How an antibody Fv engages the strand-and-tail surface of a Sphingobacterium GIN domain-containing protein

The surface this binder covers is made of neighbouring strands, the loops beside them and the tail end of the chain. It is mostly greasy, with a few charged and polar residues around the greasy part. The target is a GIN domain-containing protein from Sphingobacterium, and the sequence used may be one domain of it. The binder is an antibody Fv, with a heavy chain (HC) and a light chain (LC), and numbering simply runs in sequence along each chain.

Target sequence: MKRILTIAFISFLYVAQAQERETRKITAPDGISSATSLRVDYIHSNRNEVIVEADNPEHLSLIETTVKNGTLYVQYKRNSSIRNARNNRVTVYSSKIPTRFSASSSSSIYTDETIKANKISVDVSSSAKISLKKLIADDQPFNELF

Starting binder sequence: VH: QVQLVQSGAEVKKPGSSVKVSCKASGGSFYINVTSWVRQAPGQGLEWMGWILLLFDMKNYAQKFQGRVIITADESSNTAYMELNSLKSEDTAVYYCAKTNSSKITFDPGGFDFPLEIWGQGTMVTVSS VL: DIVLTQTPLSLPVSLGDQASISCRSSQSVLHSNGKSYVHWYLQKPGQSPKLLIYKTTNRYSGVPDRFSGSGSGTDFTLKISRVEAEDLGVYFCSQLDRRARLTFGAGTKLELK

A model of the two together, with the target as the first chain:
Amino acid sequence: MKRILTIAFISFLYVAQAQERETRKITAPDGISSATSLRVDYIHSNRNEVIVEADNPEHLSLIETTVKNGTLYVQYKRNSSIRNARNNRVTVYSSKIPTRFSASSSSSIYTDETIKANKISVDVSSSAKISLKKLIADDQPFNELF
Amino acid sequence: QVQLVQSGAEVKKPGSSVKVSCKASGGSFYINVTSWVRQAPGQGLEWMGWILLLFDMKNYAQKFQGRVIITADESSNTAYMELNSLKSEDTAVYYCAKTNSSKITFDPGGFDFPLEIWGQGTMVTVSS
Amino acid sequence: DIVLTQTPLSLPVSLGDQASISCRSSQSVLHSNGKSYVHWYLQKPGQSPKLLIYKTTNRYSGVPDRFSGSGSGTDFTLKISRVEAEDLGVYFCSQLDRRARLTFGAGTKLELK
Repeated sequence: MKRILTIAFISFLYVAQAQERETRKITAPDGISSATSLRVDYIHSNRNEVIVEADNPEHLSLIETTVKNGTLYVQYKRNSSIRNARNNRVTVYSSKIPTRFSASSSSSIYTDETIKANKISVDVSSSAKISLKKLIADDQPFNELF
Repeated sequence: QVQLVQSGAEVKKPGSSVKVSCKASGGSFYINVTSWVRQAPGQGLEWMGWILLLFDMKNYAQKFQGRVIITADESSNTAYMELNSLKSEDTAVYYCAKTNSSKITFDPGGFDFPLEIWGQGTMVTVSS
Repeated sequence: DIVLTQTPLSLPVSLGDQASISCRSSQSVLHSNGKSYVHWYLQKPGQSPKLLIYKTTNRYSGVPDRFSGSGSGTDFTLKISRVEAEDLGVYFCSQLDRRARLTFGAGTKLELK
């Protein structure tokens, strides 16, 4: 009985091990591009930063969050080998509301923020997902078109 | 490359319902618009409705509002059209057709959802 | 609801003829972005429809350059510069309005004399 409880207790401790977390400053992007099986969440904020969460320090060091030509790229470094990723994710806090979204390679982008612009671009591969629940184009809500 | 394969022909009685399936061999229903279009024997094409899963949006032709239910299951890459309260006038070939894009771009003030890929059609006969 | 009227309903031709098919809408299909989402489809006997022309003038991939589309506002035209045997069938115009609702014309049957 004691040995069984000890094994269960040790297993619980391994499962409850804390995630690695890093805050990175960014230039406010007008586009977000995700790839390589990473989950991205966008939140409108006066902060311009990303919070990167990963299962371990090795995974954390492999997650790129770089802004190039106004686009935030969220992906694993080239030639990375990632095994057993469970809770690798990136939360984007930015003062600009993005109008360009790209998701590929089984990655995802989610936001509940209102996306308002004259022109909006969404590029999704069949294995990836983008969820934009509140979209306003040309000062009219998109949902009112239906 | 991408093909839409629909469920087989059905014979139905008036007042019943039919549910037609449309499975894609590739591509995705998530970012593409899937439309249902029917064609009565010797007649033209009649649009019934469309679905776009990316924004959880549906649109139905006014004629079918309240009788048609269009759904899609991304995990099985299959779209469905259910037509209720069937009448003899509903005897037709039912087609699924979709856009075939790796991306979607909205141009405010307009839409461009051409029907690029068509299923083979499903004959639904309603007779007493 | 926008009604599309196609003329003629039947168009007898000889191979090599030029063919012209008209599609007229009951109201303007011009969107505020300056575009008209008028599309053309061909349904060959015993087959599903196939896209030929999208956004009034654009040929879909694999469509021969003998097909051309034109028009604006309420009047749209599909032309075939030299009819070939594989062009026979029923041609449908369609429109996508500002509420993303489709309607089709009644069709024009292109057939041999």

Everything below is computed: a structure prediction model's view of the interface, not a lab assay, supplies the structures and decides each outcome. Whether any of these designs really binds is unknown.

On the target, the greasy residues are Ile120, Val122, Val124, Ile130, Leu132 and Leu135, joined by Phe142, Leu145 and Phe146 from the tail. Lys119, Asp123 and Lys129 bring charge, and Ser125 to Ser127 form a small polar loop. In the starting model, the HC does nearly all the work. CDR-H3 runs along the target strand, with backbone hydrogen bonds from HC Ser102, Ile104 and Phe106 to target Val124, Val122 and Ile120. CDR-H1 sits near Val124, Lys129 and Ile130, while CDR-H2 covers the leucines and the tail. The LC contributes one contact, Ala100 on Phe146.

Round 1 is HC Ser28→Phe, in CDR-H1. The serine is close to the target's serine loop but has no steady contact with it. The substitution is predicted to be very helpful, ranking far better than the start, so Phe28 joins the working design. The new ring rests against target Val124 and Ser125. A likely reason is that a large nonpolar side chain buries surface that a small polar serine leaves uncovered.

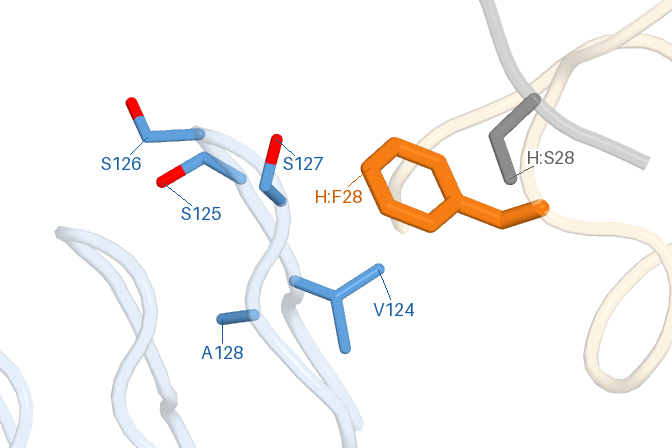
Close-up of HC Ser28→Phe near target Val124 to Ala128, with the old side chain in gray, the new one in orange and the target's residues in blue. Each close-up shows one of several predicted models, with close polar atoms joined by dashes; the discussion ignores those that don't recur across predictions.

Round 2 is HC Phe55→Tyr, in CDR-H2. Phe55 packs against target Leu132 and Leu135, and the substitution keeps the ring but adds a hydroxyl. Predicted affinity decreases sharply, and the working design keeps Phe55. The model can no longer place the tyrosine with confidence, so there are no new contacts to compare. The likely trouble is a polar group added where the surroundings are greasy.

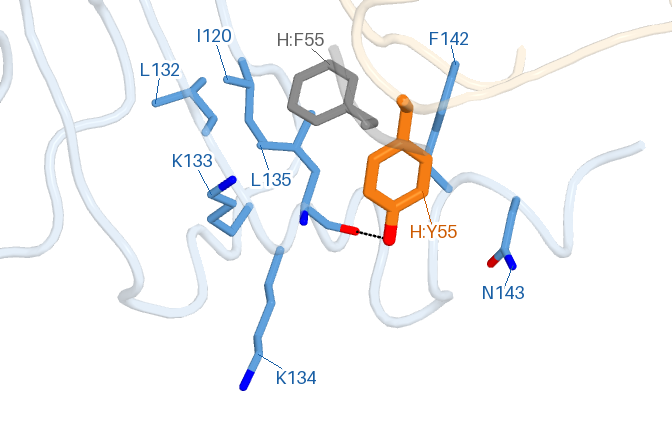
Close-up of HC Phe55→Tyr with target Ile120, Leu132, Leu135, Phe142 and Asn143 among the residues drawn.

Round 3 is HC Phe106→Ile, in CDR-H3. Phe106 packs on target Leu135 and Phe142, and its backbone hydrogen-bonds with the backbone of Ile120. This one is predicted to be harmless: it ranks about level with the working design, which stays as it was. Ile106 keeps the backbone hydrogen bond and the contact with Phe142 but loses Leu135. Perhaps a smaller greasy side chain is enough here, since the nonpolar character and the backbone pairing both survive.

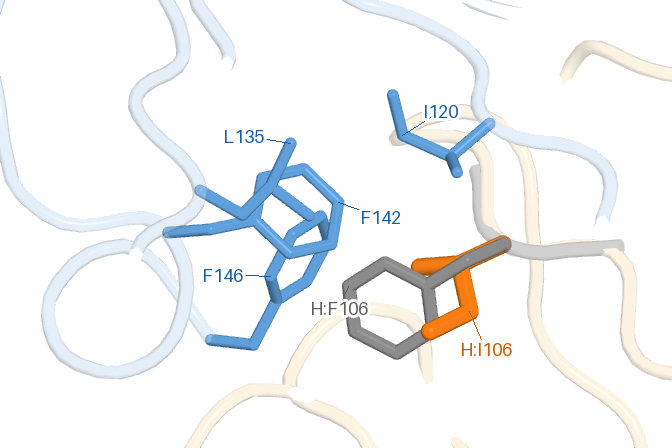
Close-up of HC Phe106→Ile with target Ile120, Leu135, Phe142 and Phe146.

Round 4 makes two changes at once, HC Leu54→Ile + LC Val29→Leu. HC Leu54, in CDR-H2, packs on target Val122 and Leu132; LC Val29, in CDR-L1, has no steady target contact. The pair makes no real difference to the ranking, and neither change is carried forward. Ile54 keeps Val122 but not Leu132, and Leu29 still touches nothing steadily. Around them contacts are traded: HC Asp56 gains a hydrogen bond to Asn143, while HC Glu74 loses its salt bridge with Lys129. These gains and losses may roughly cancel, but the pair can't show what either substitution does alone.

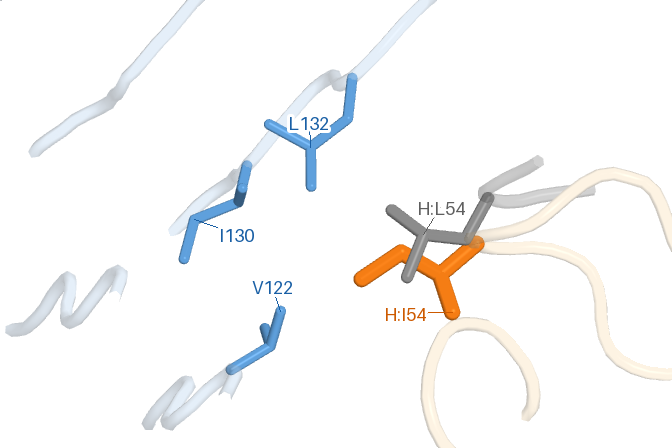
Close-up of HC Leu54→Ile with target Val122, Ile130 and Leu132.

In round 5 the substitution is HC Tyr30→His, in CDR-H1. Tyr30 packs on target Lys129 and Ile130, and its side chain hydrogen-bonds to the backbone of Ile130. The histidine ranks worse, so Tyr30 stays. Oddly, the modelled contacts look intact: His30 still touches Lys129 and Ile130, keeps the hydrogen bond and adds Val124. The contact list doesn't explain the loss; the smaller, more polar ring may simply fill this spot less well.

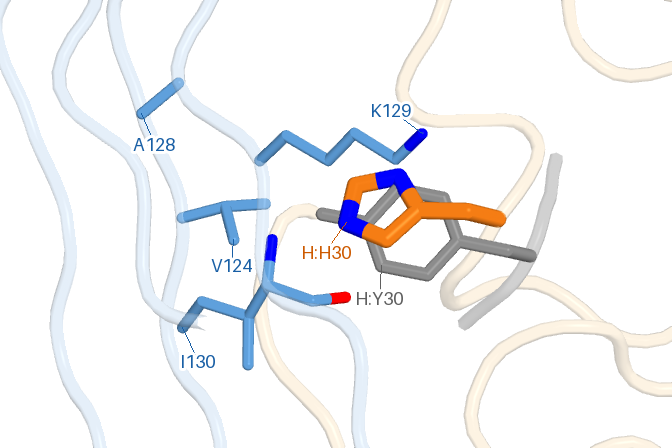
Close-up of HC Tyr30→His with target Val124, Ala128, Lys129 and Ile130.

Round 6 turns to the middle of CDR-H3 with HC Ile104→Trp. Ile104 packs on target Val122 and shares a backbone hydrogen bond with it. Predicted affinity decreases, and the isoleucine is kept. Trp104 holds on to that hydrogen bond and even reaches further, touching Ile120 and Phe142 as well as Val122. Meanwhile HC Leu54 loses Leu132 and HC Phe106 loses Leu135. The likely reading is that so large a side chain crowds its neighbours, and that its own extra contacts don't make up for it.

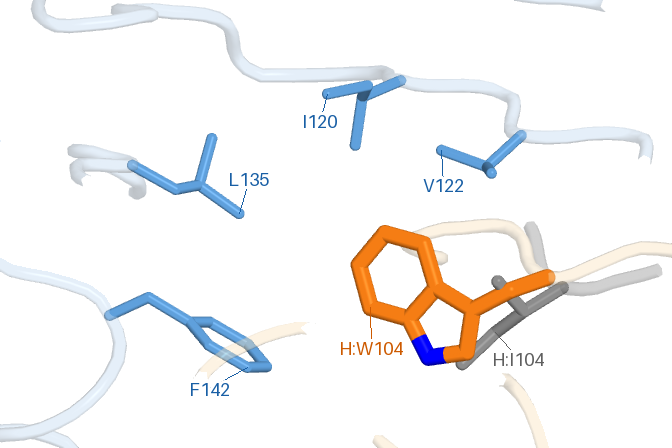
Close-up of HC Ile104→Trp with target Ile120, Val122, Leu135 and Phe142.

Round 7 is HC Pro108→Val, further along CDR-H3. In the working design the proline makes only faint contact with target Asn118 and Phe142. The valine ranks better and is carried forward, so the working design now has Phe28 and Val108. Val108 packs on both of those target residues, and its backbone forms a hydrogen bond with the backbone of Asn118. That fits general chemistry, since valine's backbone can hydrogen-bond more freely than proline's.

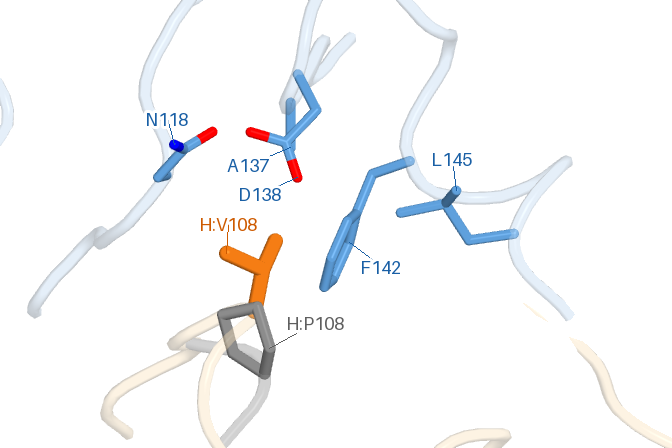
Close-up of HC Pro108→Val with target Asn118, Ala137, Asp138, Phe142 and Leu145.

Round 8 pairs HC Tyr30→Arg + HC Val108→Pro. Tyr30 has the Lys129 and Ile130 contacts described above, and Val108 has its packing and backbone hydrogen bond at Asn118. Together the two are predicted to be very harmful, ranking far worse, and both are dropped. Arg30 still hydrogen-bonds to the backbone of Ile130 and adds a hydrogen bond to Ser131, but it sets a positive charge beside Lys129. Pro108 touches Asn118 and Ala137 without the backbone hydrogen bond. Either change could plausibly hurt, and this round can't divide the blame.

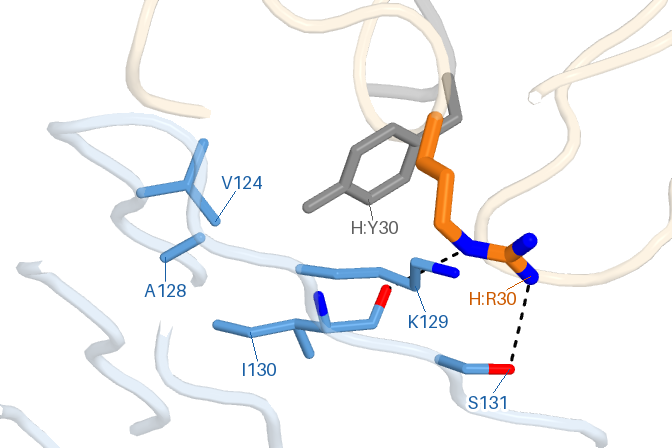
Close-up of HC Tyr30→Arg with target Val124, Ala128, Lys129, Ile130 and Ser131.

Round 9 brings back one earlier substitution in new company: HC Leu54→Ile + HC Gly109→Glu. Leu54 packs on target Val122 and Leu132, while Gly109, in CDR-H3, has no steady contact. The pair ranks better, and both changes enter the working design. Ile54 now sits on Ile130, HC Phe55 gains Val122, and Glu109 makes no steady contact. The contacts don't show clearly where the gain comes from, and credit can't be assigned to either change.

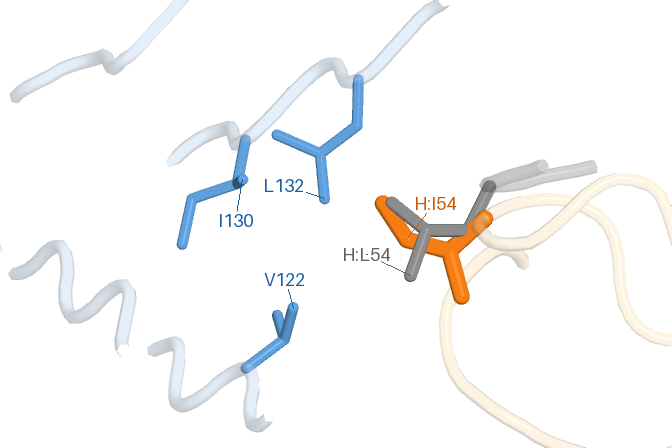
Close-up of HC Leu54→Ile with target Val122, Ile130 and Leu132.

Round 10 returns to CDR-H1 with HC Phe28→Tyr. Phe28 packs on target Val124 and Ser125. The tyrosine is predicted to be harmless, with no meaningful change in rank, and Phe28 remains. Tyr28 keeps both contacts, and its side chain adds hydrogen bonds to the backbone of Ser126 and Ser127. The shared aromatic ring probably matters most here, with the extra polar contacts adding little.

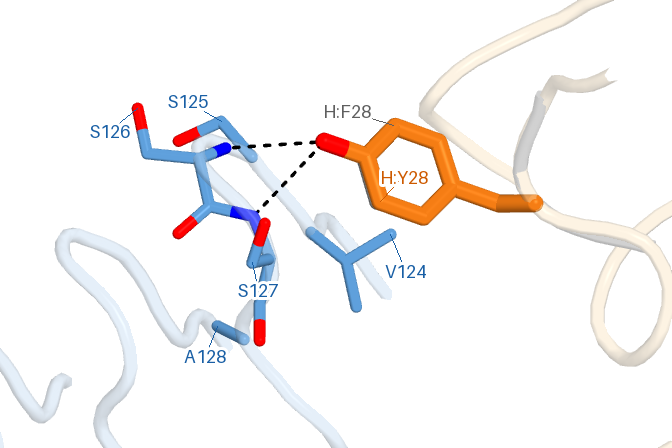
Close-up of HC Phe28→Tyr with target Val124 to Ala128.

Round 11 is HC Asp56→Gly, in CDR-H2. Asp56 packs on target Asn143 and hydrogen-bonds to it. Removing the side chain leaves the ranking about where it was, and the working design keeps Asp56. Gly56 has only a trace of contact with Asn143, which suggests that the lost hydrogen bond was worth little in this model.

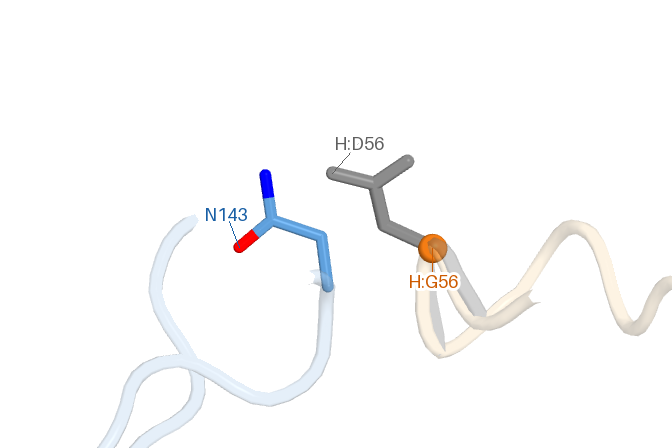
Close-up of HC Asp56→Gly with target Asn143.

Round 12 is HC Tyr30→Phe, which removes only the hydroxyl. In the current working design, Tyr30 packs on target Lys129 and its side chain hydrogen-bonds to the backbone of Ile130. The phenylalanine ranks worse and is not kept. Phe30 packs on Val124, Lys129 and Ile130, yet the hydrogen bond is gone. The likely reason is that greasy contact alone doesn't replace that polar link.

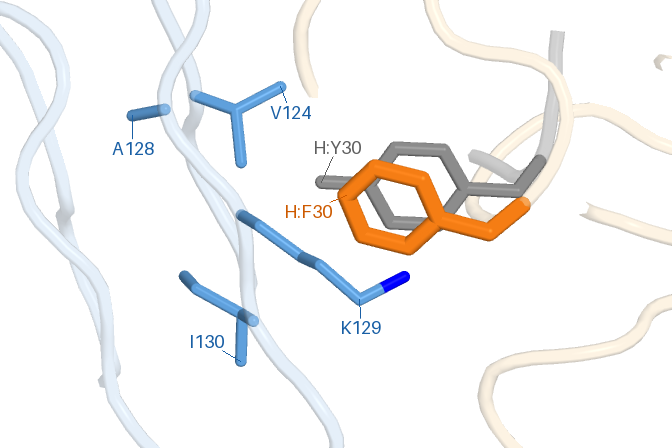
Close-up of HC Tyr30→Phe with target Val124, Ala128, Lys129 and Ile130.

Round 13 is HC Asp56→Lys, which swaps a negative charge for a positive one. Asp56 again starts with its packing and hydrogen bond at target Asn143. The outcome is neutral, and Asp56 stays. Lys56 gives up Asn143, and its side chain hydrogen-bonds to the backbone of Leu132 instead. One polar contact replacing another may explain the small effect, though glycine did equally well with neither.

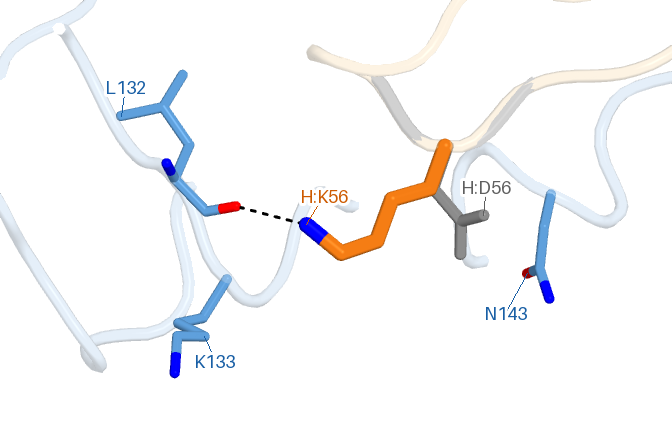
Close-up of HC Asp56→Lys with target Leu132, Lys133 and Asn143.

Round 14 is HC Tyr30→Arg, this time on its own. Tyr30 still packs on target Lys129 and hydrogen-bonds to the backbone of Ile130. Predicted affinity decreases, and the tyrosine is retained. Arg30 keeps the hydrogen bond but loses the packing on Lys129, plausibly because two positive charges sit poorly together. So arginine is unfavorable here even without proline at 108.

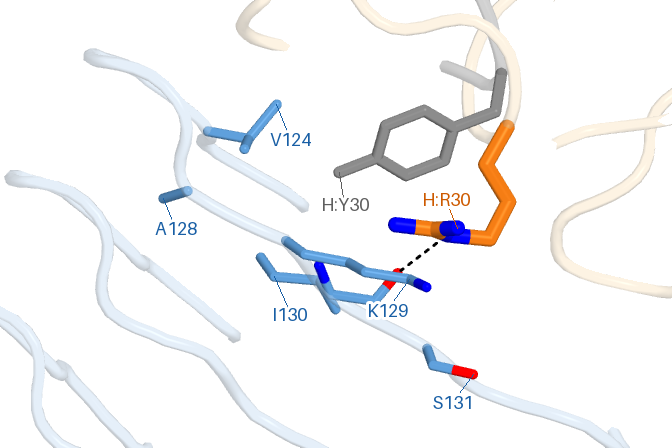
Close-up of HC Tyr30→Arg with target Val124, Ala128, Lys129, Ile130 and Ser131.

The best design overall is the one from round 9. It differs from the start by HC Ser28→Phe, Leu54→Ile, Pro108→Val and Gly109→Glu, and it ranks far better than the start.

Final binder sequence: VH: QVQLVQSGAEVKKPGSSVKVSCKASGGFFYINVTSWVRQAPGQGLEWMGWILLIFDMKNYAQKFQGRVIITADESSNTAYMELNSLKSEDTAVYYCAKTNSSKITFDVEGFDFPLEIWGQGTMVTVSS VL: DIVLTQTPLSLPVSLGDQASISCRSSQSVLHSNGKSYVHWYLQKPGQSPKLLIYKTTNRYSGVPDRFSGSGSGTDFTLKISRVEAEDLGVYFCSQLDRRARLTFGAGTKLELK

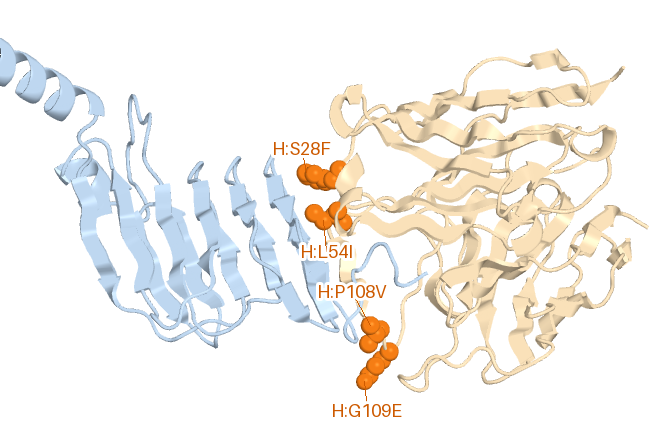
The whole final complex, with the target in pale blue, the binder in pale orange and the side chains that differ from the start as orange spheres.

What the predictions favor for this target is a greasy, well-fitted HC surface with a few well-placed hydrogen bonds. At HC 28, an aromatic ring over Val124 and Ser125 is favored, and phenylalanine and tyrosine do about equally well. HC 30 wants tyrosine, which joins ring packing near Lys129 to a side-chain hydrogen bond with the backbone of Ile130; histidine, phenylalanine and arginine all rank worse. HC 55 should stay phenylalanine, which in the final model packs on Ile120, Val122, Leu135 and Phe142, as the added hydroxyl of tyrosine is heavily penalized.

Along CDR-H3, the backbone pairing with Asn118, Ile120, Val122 and Val124 is worth preserving. Position 104 favors a mid-sized isoleucine over a bulky tryptophan, 106 accepts phenylalanine or isoleucine, and 108 favors valine over proline. HC 56 is tolerant, since aspartate, glycine and lysine rank about the same. Isoleucine at HC 54 and glutamate at HC 109 are favored as a pair, with their separate effects unknown. The things to avoid are polar groups facing the leucines, positive charge beside Lys129, and oversized side chains in the middle of CDR-H3.